User: The target is the ribonuclease P protein component from Bacillota.

Target sequence: MDKSVRLRDNREYNVVYKRGKTYYNRNFSLVVYNSKKGTRIGFSVTKKYGNAVERNRIKRKLREIVRLNFSEFDKGLDMVIIPKKNTEDLTYKQLESALLHVCRKASNKKCQK

Starting minibinder sequence: GLESALELIKREAEANGGRISRERMFELAAQYAPAFAEAVRYAREQGIENVSQMDDADEEDRQVIGVAAVARIFDDRGFNVYLVED

A model of the two together, with the target as the first chain:
């Protein structure tokens, strides 16, 4: 995933949490905010998810899904993607389908204009 | 209740340069159940809709929603609490 479309520092994440709206499905929570700074995607995986190796592995899979499906995520919005524990049991295709589902849920109302 | 949870979270953040993790904020708030539910209700009373769907959220969703509501309350009160990412 290109660094130009990443949420990077704590300040950017905090604005999304403070001002954003939360969507969820069975596998993900997603916090979305229109910062008016173009598309920026971040990931938040807590220590309860797993050890550092496991957390980095899920982040890498999610970054790859976002990269390969960027047209679905390129909405001009800040998004924090939060995988639930049950994503550790999903195949890559299941993970992809679930992430796209929650992303589409978030795009229905406000984010397109 | 909510105010006790907010004070505990504020003290923790102040001791750590204004920084606190989502997990730690949740741990502190859990001592004063149902502080997160109260935080969400408080945010809604201020006209802030921080959740888009029915209240069928699981515990992981409630952590996200509740932490976001608490962060918003601190922001409204002029106290900067910075959620940190590992």
């Amino acid at each position: 995933m290109d660094k130009s479309v990443r949420l990077r520092d704590n300040r950017e994440y905090n604005v999304v949490y403070k001002r954003g709206k939360t969507y969820y499905n069975r596998n993900f929570s997603l916090v979305v905010y229109n910062s008016k700074k173009g598309t920026r995607i971040g990931f938040s995986v807590t220590k309860k998810y797993g050890n550092a190796v496991e957390r980095n592995r899920i982040k890498r899979k999610l970054r790859e899904i976002v990269r390969l499906n960027f047209s679905e995520f390129d909405k001009g919005l800040d998004m924090v993607i939060i995988p639930k524990k049950n994503t550790e049991d999903l195949t890559y295709k299941q993970l992809e389908s679930a992430l796209l589902h929650v992303c589409r849920k978030a795009s229905n109302k406000k984010c397109q204009k | 209740g909510l105010e006790s949870a907010l004070e505990l979270i504020k003290r923790e953040a102040e001791a750590n340069g204004g920084r606190i993790s989502r997990e730690r904020m949740f741990e502190l708030a859990a001592q004063y159940a149902p502080a997160f539910a109260e935080a969400v209700r408080y945010a809604r009373e201020q006209g802030i809709e921080n959740v888009s769907q029915m209240d069928d959220a699981d515990e992981e969703d409630r952590q996200v929603i509740g932490v976001a509501a608490v962060a918003r309350i601190f922001d409204d009160r002029g106290f900067n609490v910075y959620l940190v990412e590992d």

Advisor: None of these binders has been made or tested, so every structure and binding effect is a prediction.

User: Does S52I in the binder sacrifice binding strength?

Advisor: No, predicted strength is about preserved. S52, in a loop, hydrogen-bonds to the backbone of target T22. Isoleucine has no hydroxyl for that bond and rests against target K109 instead, while binder D86 picks up a contact with target K47. The exchange seems to come out even, and the starting sequence remains the working design.

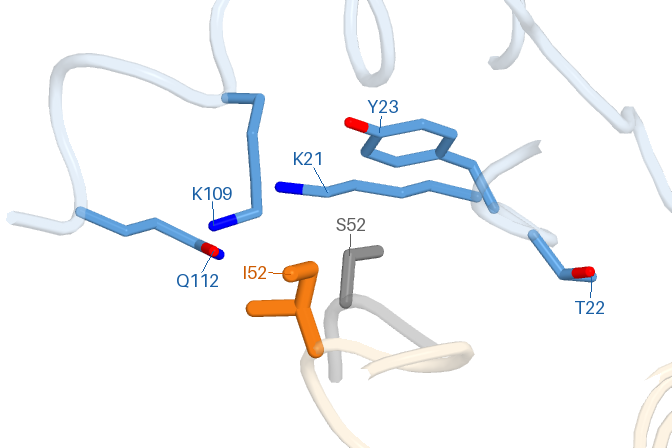
S52I near target T22 and K109, with the old side chain in gray, the new one in orange and target residues in blue. Throughout, dashed lines are the polar contacts of just the one model drawn; the text goes by what most predictions agree on, which may be fewer bonds.

User: What's the binding outcome of Y82L?

Advisor: A predicted improvement. Y82, on strand 2, lies against target N14. Leucine keeps that contact and also reaches target R11, so the smaller, branched side chain may fit this target helix more closely than a flat ring does. Y82L enters the working design.

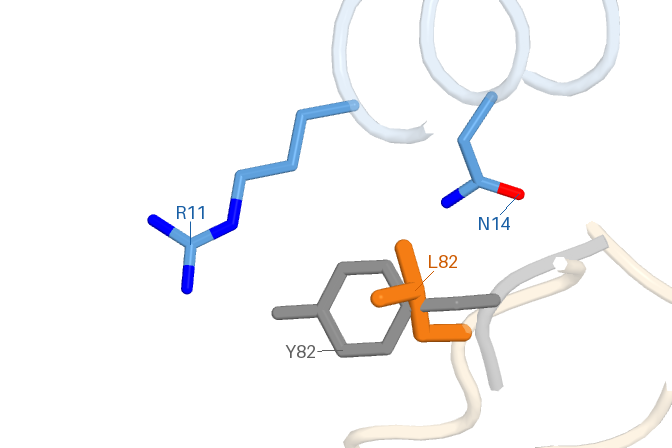
Y82L beside target R11 and N14.

User: Is binding preserved, improved, or reduced following N50S, M54W and D61E together?

Advisor: Greatly reduced, by prediction. Beforehand, loop residues N50 and M54 only graze the target, N50 at G20 and K21, and M54 at Y24. D61, on helix 4, sits against target Y24, hydrogen-bonds to target S29 and forms a salt bridge with target K84. The variant cannot be placed reliably on the target. Crowding by tryptophan or the longer glutamate is plausible, but no single mutation can be blamed. None is kept.

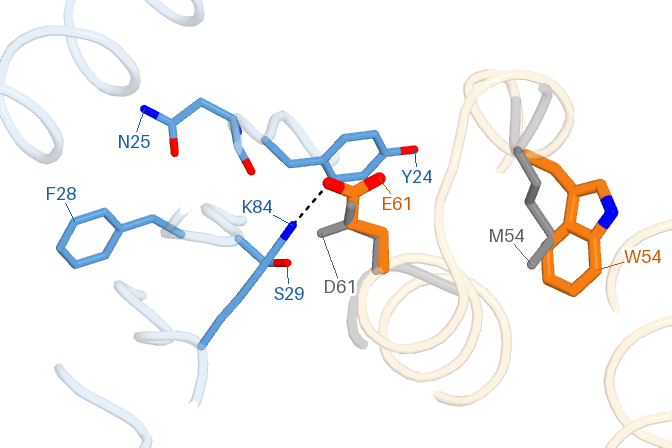
D61E and M54W with target Y24, S29 and K84.

User: Does R72P leave binding unchanged?

Advisor: No, predicted binding goes down sharply. R72, on helix 4, leans on target K18, whereas the proline design has no trustworthy bound structure. Proline lacks the backbone NH that a helix uses for hydrogen bonding, so it probably distorts a helix carrying much of the interface. The working design keeps R72.

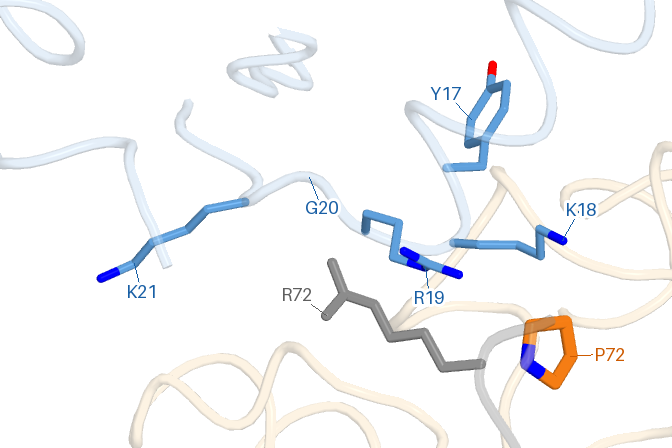
R72P laid onto the earlier design's pose, near target K18, R19 and G20.

User: Does R22Y sacrifice binding strength?

Advisor: Yes, strength is predicted to fall. Binder R22, on helix 2, hydrogen-bonds to target N10 and lies against target Y13 and Y17. Tyrosine retains only the Y17 contact. A rigid ring apparently cannot match arginine's long, flexible reach and hydrogen-bonding tip. R22 stays.

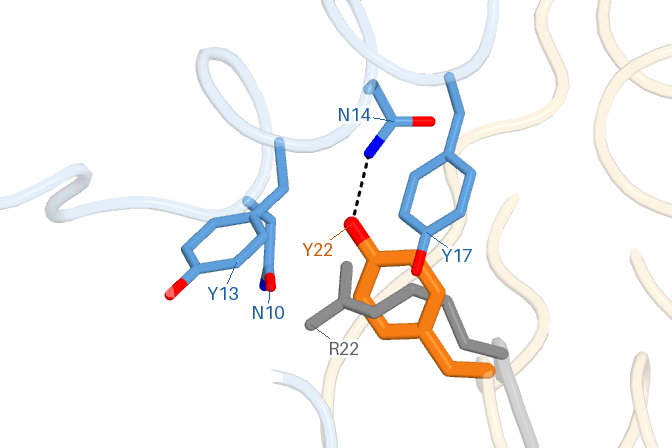
R22Y among target N10, Y13 and Y17.

User: What's the binding outcome of A71L?

Advisor: An improvement in computed binding. Alanine and leucine both touch target K18 from helix 4, and binder V64 loses its contact with target S29, so the contacts alone don't explain the gain. Leucine may cover more of the lysine's hydrocarbon stem. A71L joins Y82L in the working design.

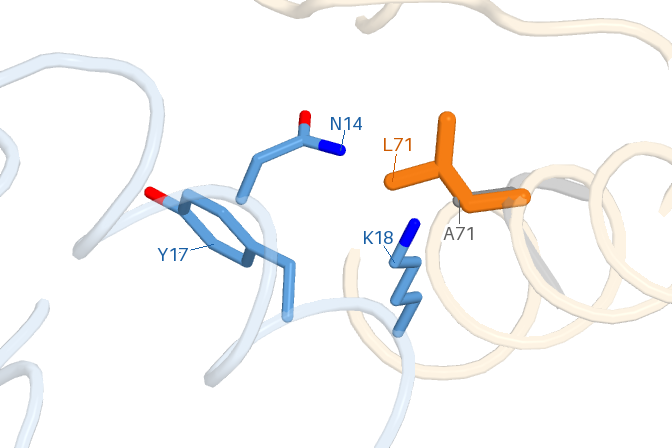
A71L beside target N14, Y17 and K18.

User: Is binding preserved, improved, or reduced following R22P?

Advisor: Reduced, according to the prediction. In the current working design, R22 rests on target Y17 and hydrogen-bonds to target S44. Proline makes no consistent contact with the target, probably because it is too short, and it may also strain helix 2. Binder V64 regains target S29, but the backbone of binder A57 loses its hydrogen bond to target Y24. The mutation is dropped.

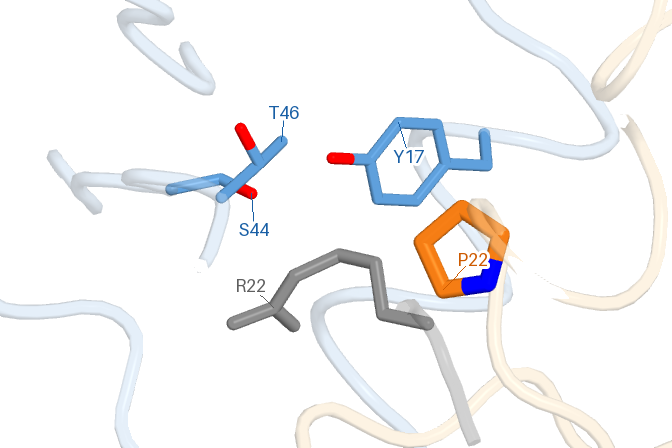
R22P with target Y17, S44 and T46.

User: Does M54E leave binding unchanged?

Advisor: Yes, predicted binding is essentially unchanged. M54 only brushes target Y24, while E54 hydrogen-bonds to it through the binder's backbone. Binder S52 gains a backbone-to-backbone bond with target T22, but binder D75 loses its salt bridge to target R19. These changes may cancel, and the working design keeps M54.

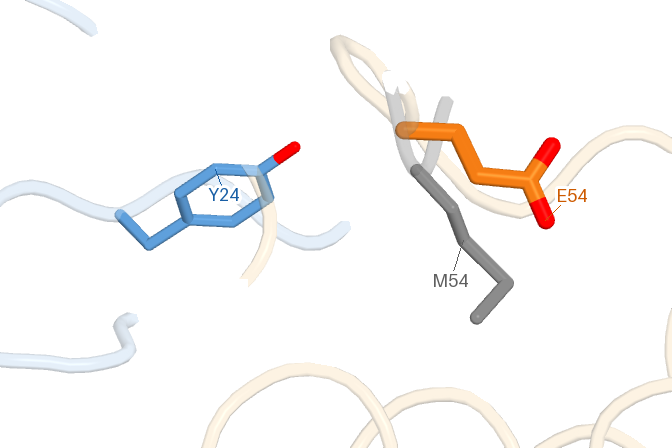
M54E next to target Y24.

User: Does V81K sacrifice binding strength?

Advisor: Yes, it costs predicted strength. V81, in the loop just before strand 2, has only a glancing contact with target N14, and lysine finds no lasting partner. The binder shifts: its L82 and L83 lose their interactions with target N14, and its A57 loses the backbone bond to target Y24. Valine may therefore help position the neighboring strand. It is retained.

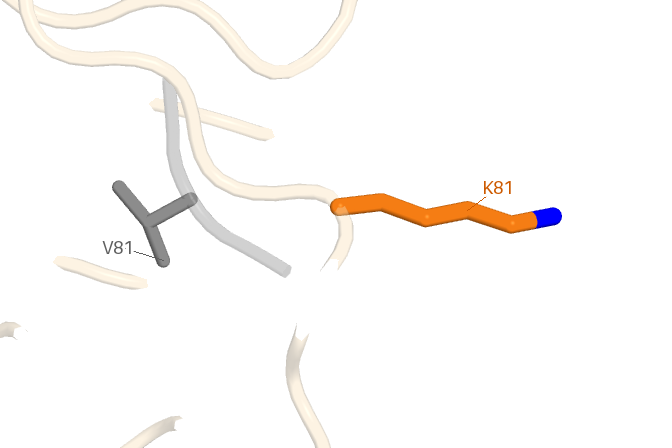
V81K with the old binder laid onto the new pose and no target residue close enough to be drawn.

User: What's the binding outcome of combining E23S, D61S and R72K?

Advisor: A large predicted improvement. On helix 2, S23 touches target K47 and hydrogen-bonds to its backbone, just as glutamate does. S61 stays against target Y24, gives up the bond to target S29, and replaces the salt bridge to target K84 with a hydrogen bond. R72 lies on target K18, with its positive charge close to target R19. K72 keeps the K18 contact, avoids that close approach, and hydrogen-bonds to the target backbone at K18 and G20.

Elsewhere, binder R22 exchanges target Y17 for a bond to target N10, binder F26 meets target T46, and binder V64 meets target T22, while binder A57 loses its backbone bond to target Y24. Less repulsion and new backbone bonds could explain the gain, but no mutation can be credited alone. All three enter the working design.

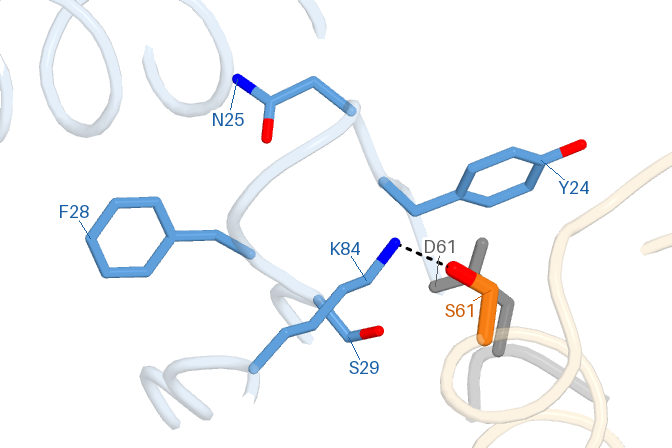
D61S with target Y24, S29 and K84.

User: Is binding preserved, improved, or reduced following L83Y?

Advisor: It is predicted to be greatly reduced. On strand 2, both residues lie against target Y17 and bond to target N14 through their backbone. The losses are farther away: binder N50 lets go of target R19 and G20, and binder V64 leaves target T22. The bulkier ring may alter how the binder sits, though the local contacts don't explain so large a drop. L83 stays.

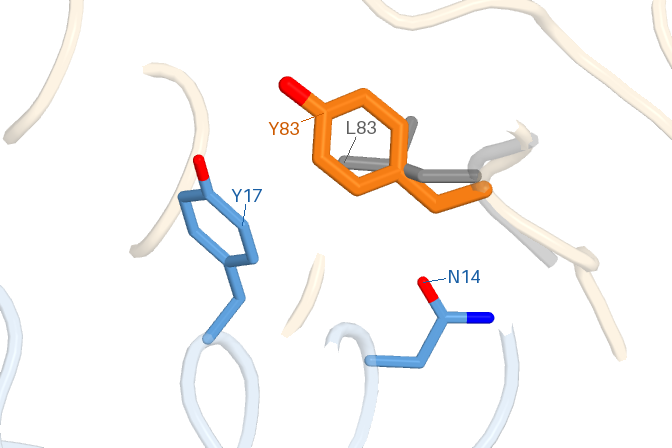
L83Y beside target N14 and Y17.

User: Does S61Q leave binding unchanged?

Advisor: No, modelled binding goes down. Glutamine still touches target Y24 and K84, but trades serine's hydrogen bond to K84 for one to the backbone of target N25. Binder K72 gains a bond to the backbone of target Y17, yet binder D58 no longer nestles against target K84, and binder V64 loses target T22. The site may be too tight for a longer side chain, and S61 is kept.

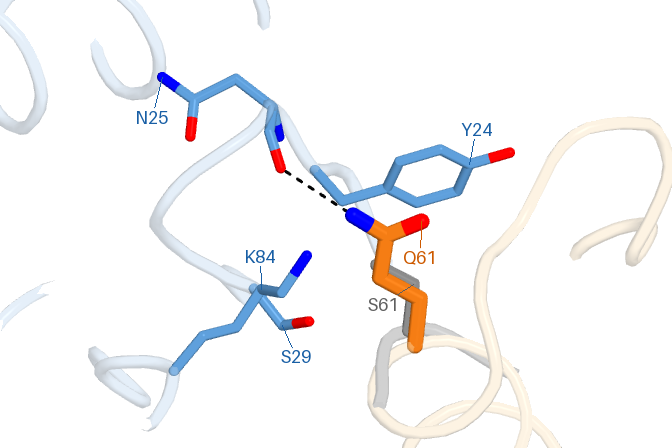
S61Q among target Y24, N25 and K84.

User: Does D58M sacrifice binding strength?

Advisor: Yes, a great deal of predicted strength is lost. D58, in a loop, sits against target K84 and forms a salt bridge with it. Uncharged methionine touches target R26 instead. Binder S61 gains a bond to target S29, and binder V64 loses target T22. The missing charge pair is the likeliest cause, and the working design keeps D58.

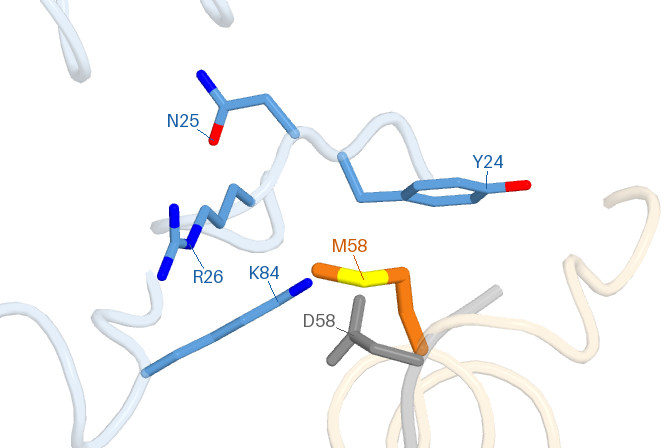
D58M with target R26 and K84.

User: What's the binding outcome of A57I?

Advisor: A predicted reduction. Either residue at this loop position rests on target Y24. With isoleucine, the backbone of binder Q53 gains a bond to that tyrosine, but binder N50 loses target R19 and G20, and binder S52 loses its bond to target T22. The added bulk seems to displace the rest of the loop. A57 stays.

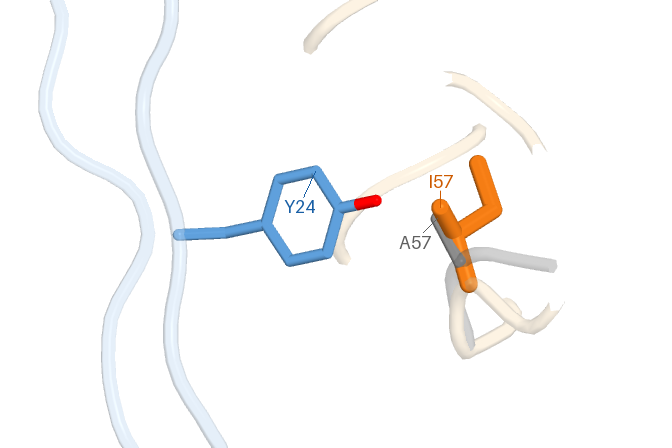
A57I next to target Y24.

User: Is binding preserved, improved, or reduced following E60D?

Advisor: Roughly preserved, in the prediction. E60, on helix 4, touches target K84 and hydrogen-bonds to the backbone of target K85. The shorter aspartate keeps the K84 contact and swaps that bond for a salt bridge with target K48. This lysine-rich patch appears to accept either acid. The working design keeps E60.

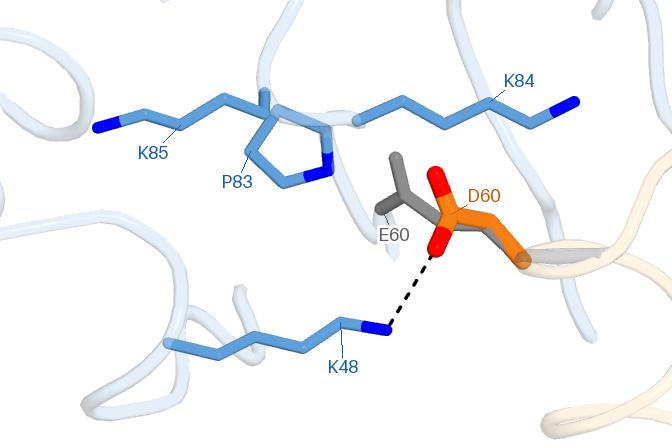
E60D among target K48, K84 and K85.

User: Do S23D, N50D and S61D together leave binding unchanged?

Advisor: No, predicted binding goes down steeply. Position 23 moves from target K47 to target T46 and K48. Position 50 gives up target G20 and its bond to the backbone of target R19 for a salt bridge with target K21. D61 restores the bond to target S29 and the salt bridge to target K84. Meanwhile, binder R22 leaves target N10 and Y13 for target T46, which binder F26 no longer touches, and binder D56 meets target Y24.

The new charge pairs apparently fail to repay the lost contacts and the cost of stripping water from the acids, although each mutation's share is unknown. None is kept.

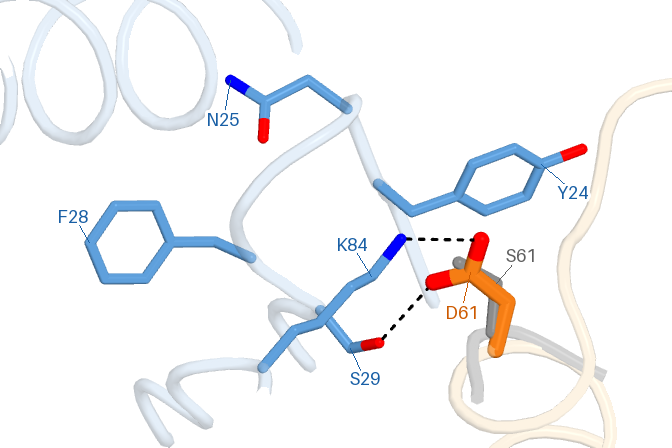
S61D with target Y24, S29 and K84.

User: Does N50E sacrifice binding strength?

Advisor: Yes, binding is expected to weaken. N50 hydrogen-bonds to the backbone of target R19 and lies along target G20 and K21. Glutamate keeps only K21, adding a salt bridge to it. A carboxylate cannot donate a hydrogen bond as asparagine's amide can, and an exposed salt bridge may be poor compensation. N50 stays.

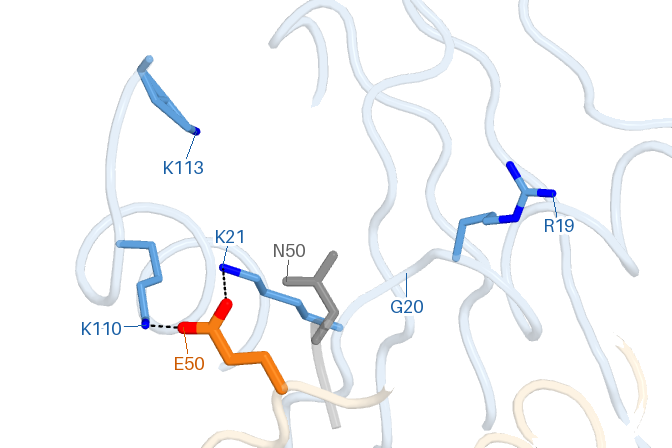
N50E near target R19, G20 and K21.

User: Which design ranks best overall?

Advisor: The one carrying E23S, D61S, A71L, R72K and Y82L. It is predicted to bind far better than the starting design, and its interface is modelled with confidence.

Final sequence: GLESALELIKREAEANGGRISRSRMFELAAQYAPAFAEAVRYAREQGIENVSQMDDADEESRQVIGVAAVLKIFDDRGFNVLLVED

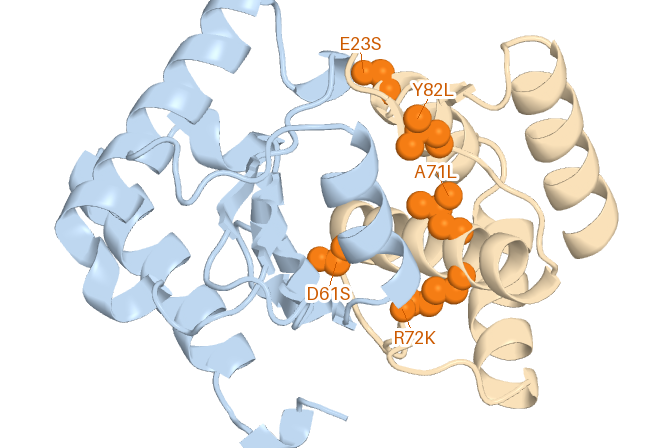
The whole final complex, with the target in pale blue, the binder in pale orange and the side chains that differ from the start as orange spheres.

User: What does this target want from a binder?

Advisor: The predictions favor precisely placed acids on this positively charged surface. The clearest case is binder D58 against target K84, with either glutamate or aspartate at binder position 60. Binder D75 and E85 also pair with target K18 and K59, respectively, though no design varies them.

Along the target backbone from K18 to G20, the predictions favor hydrogen-bond donors, namely binder N50 and K72, and near target N10 and Y13 they favor the long reach of binder R22. Small side chains at binder positions 57 and 61 suit the area around target Y24, and binder S23 suffices to hold target K47, although the support for S23 and K72 comes from combined mutations. Leucines at binder positions 71, 82 and 83 suit the target helix bearing N14, Y17 and K18, with V81 perhaps steadying the binder's strand. Binder positions 52 and 54 each tolerate the single mutation tried.

The predictions argue against proline at binder positions 22 and 72, tyrosine at 22 and 83, lysine at 81, extra bulk at 57 and 61, and removing the acid at 58. They also disfavor adding acids simply because a target lysine is nearby, especially where the new salt bridge displaces a hydrogen bond to the target's backbone.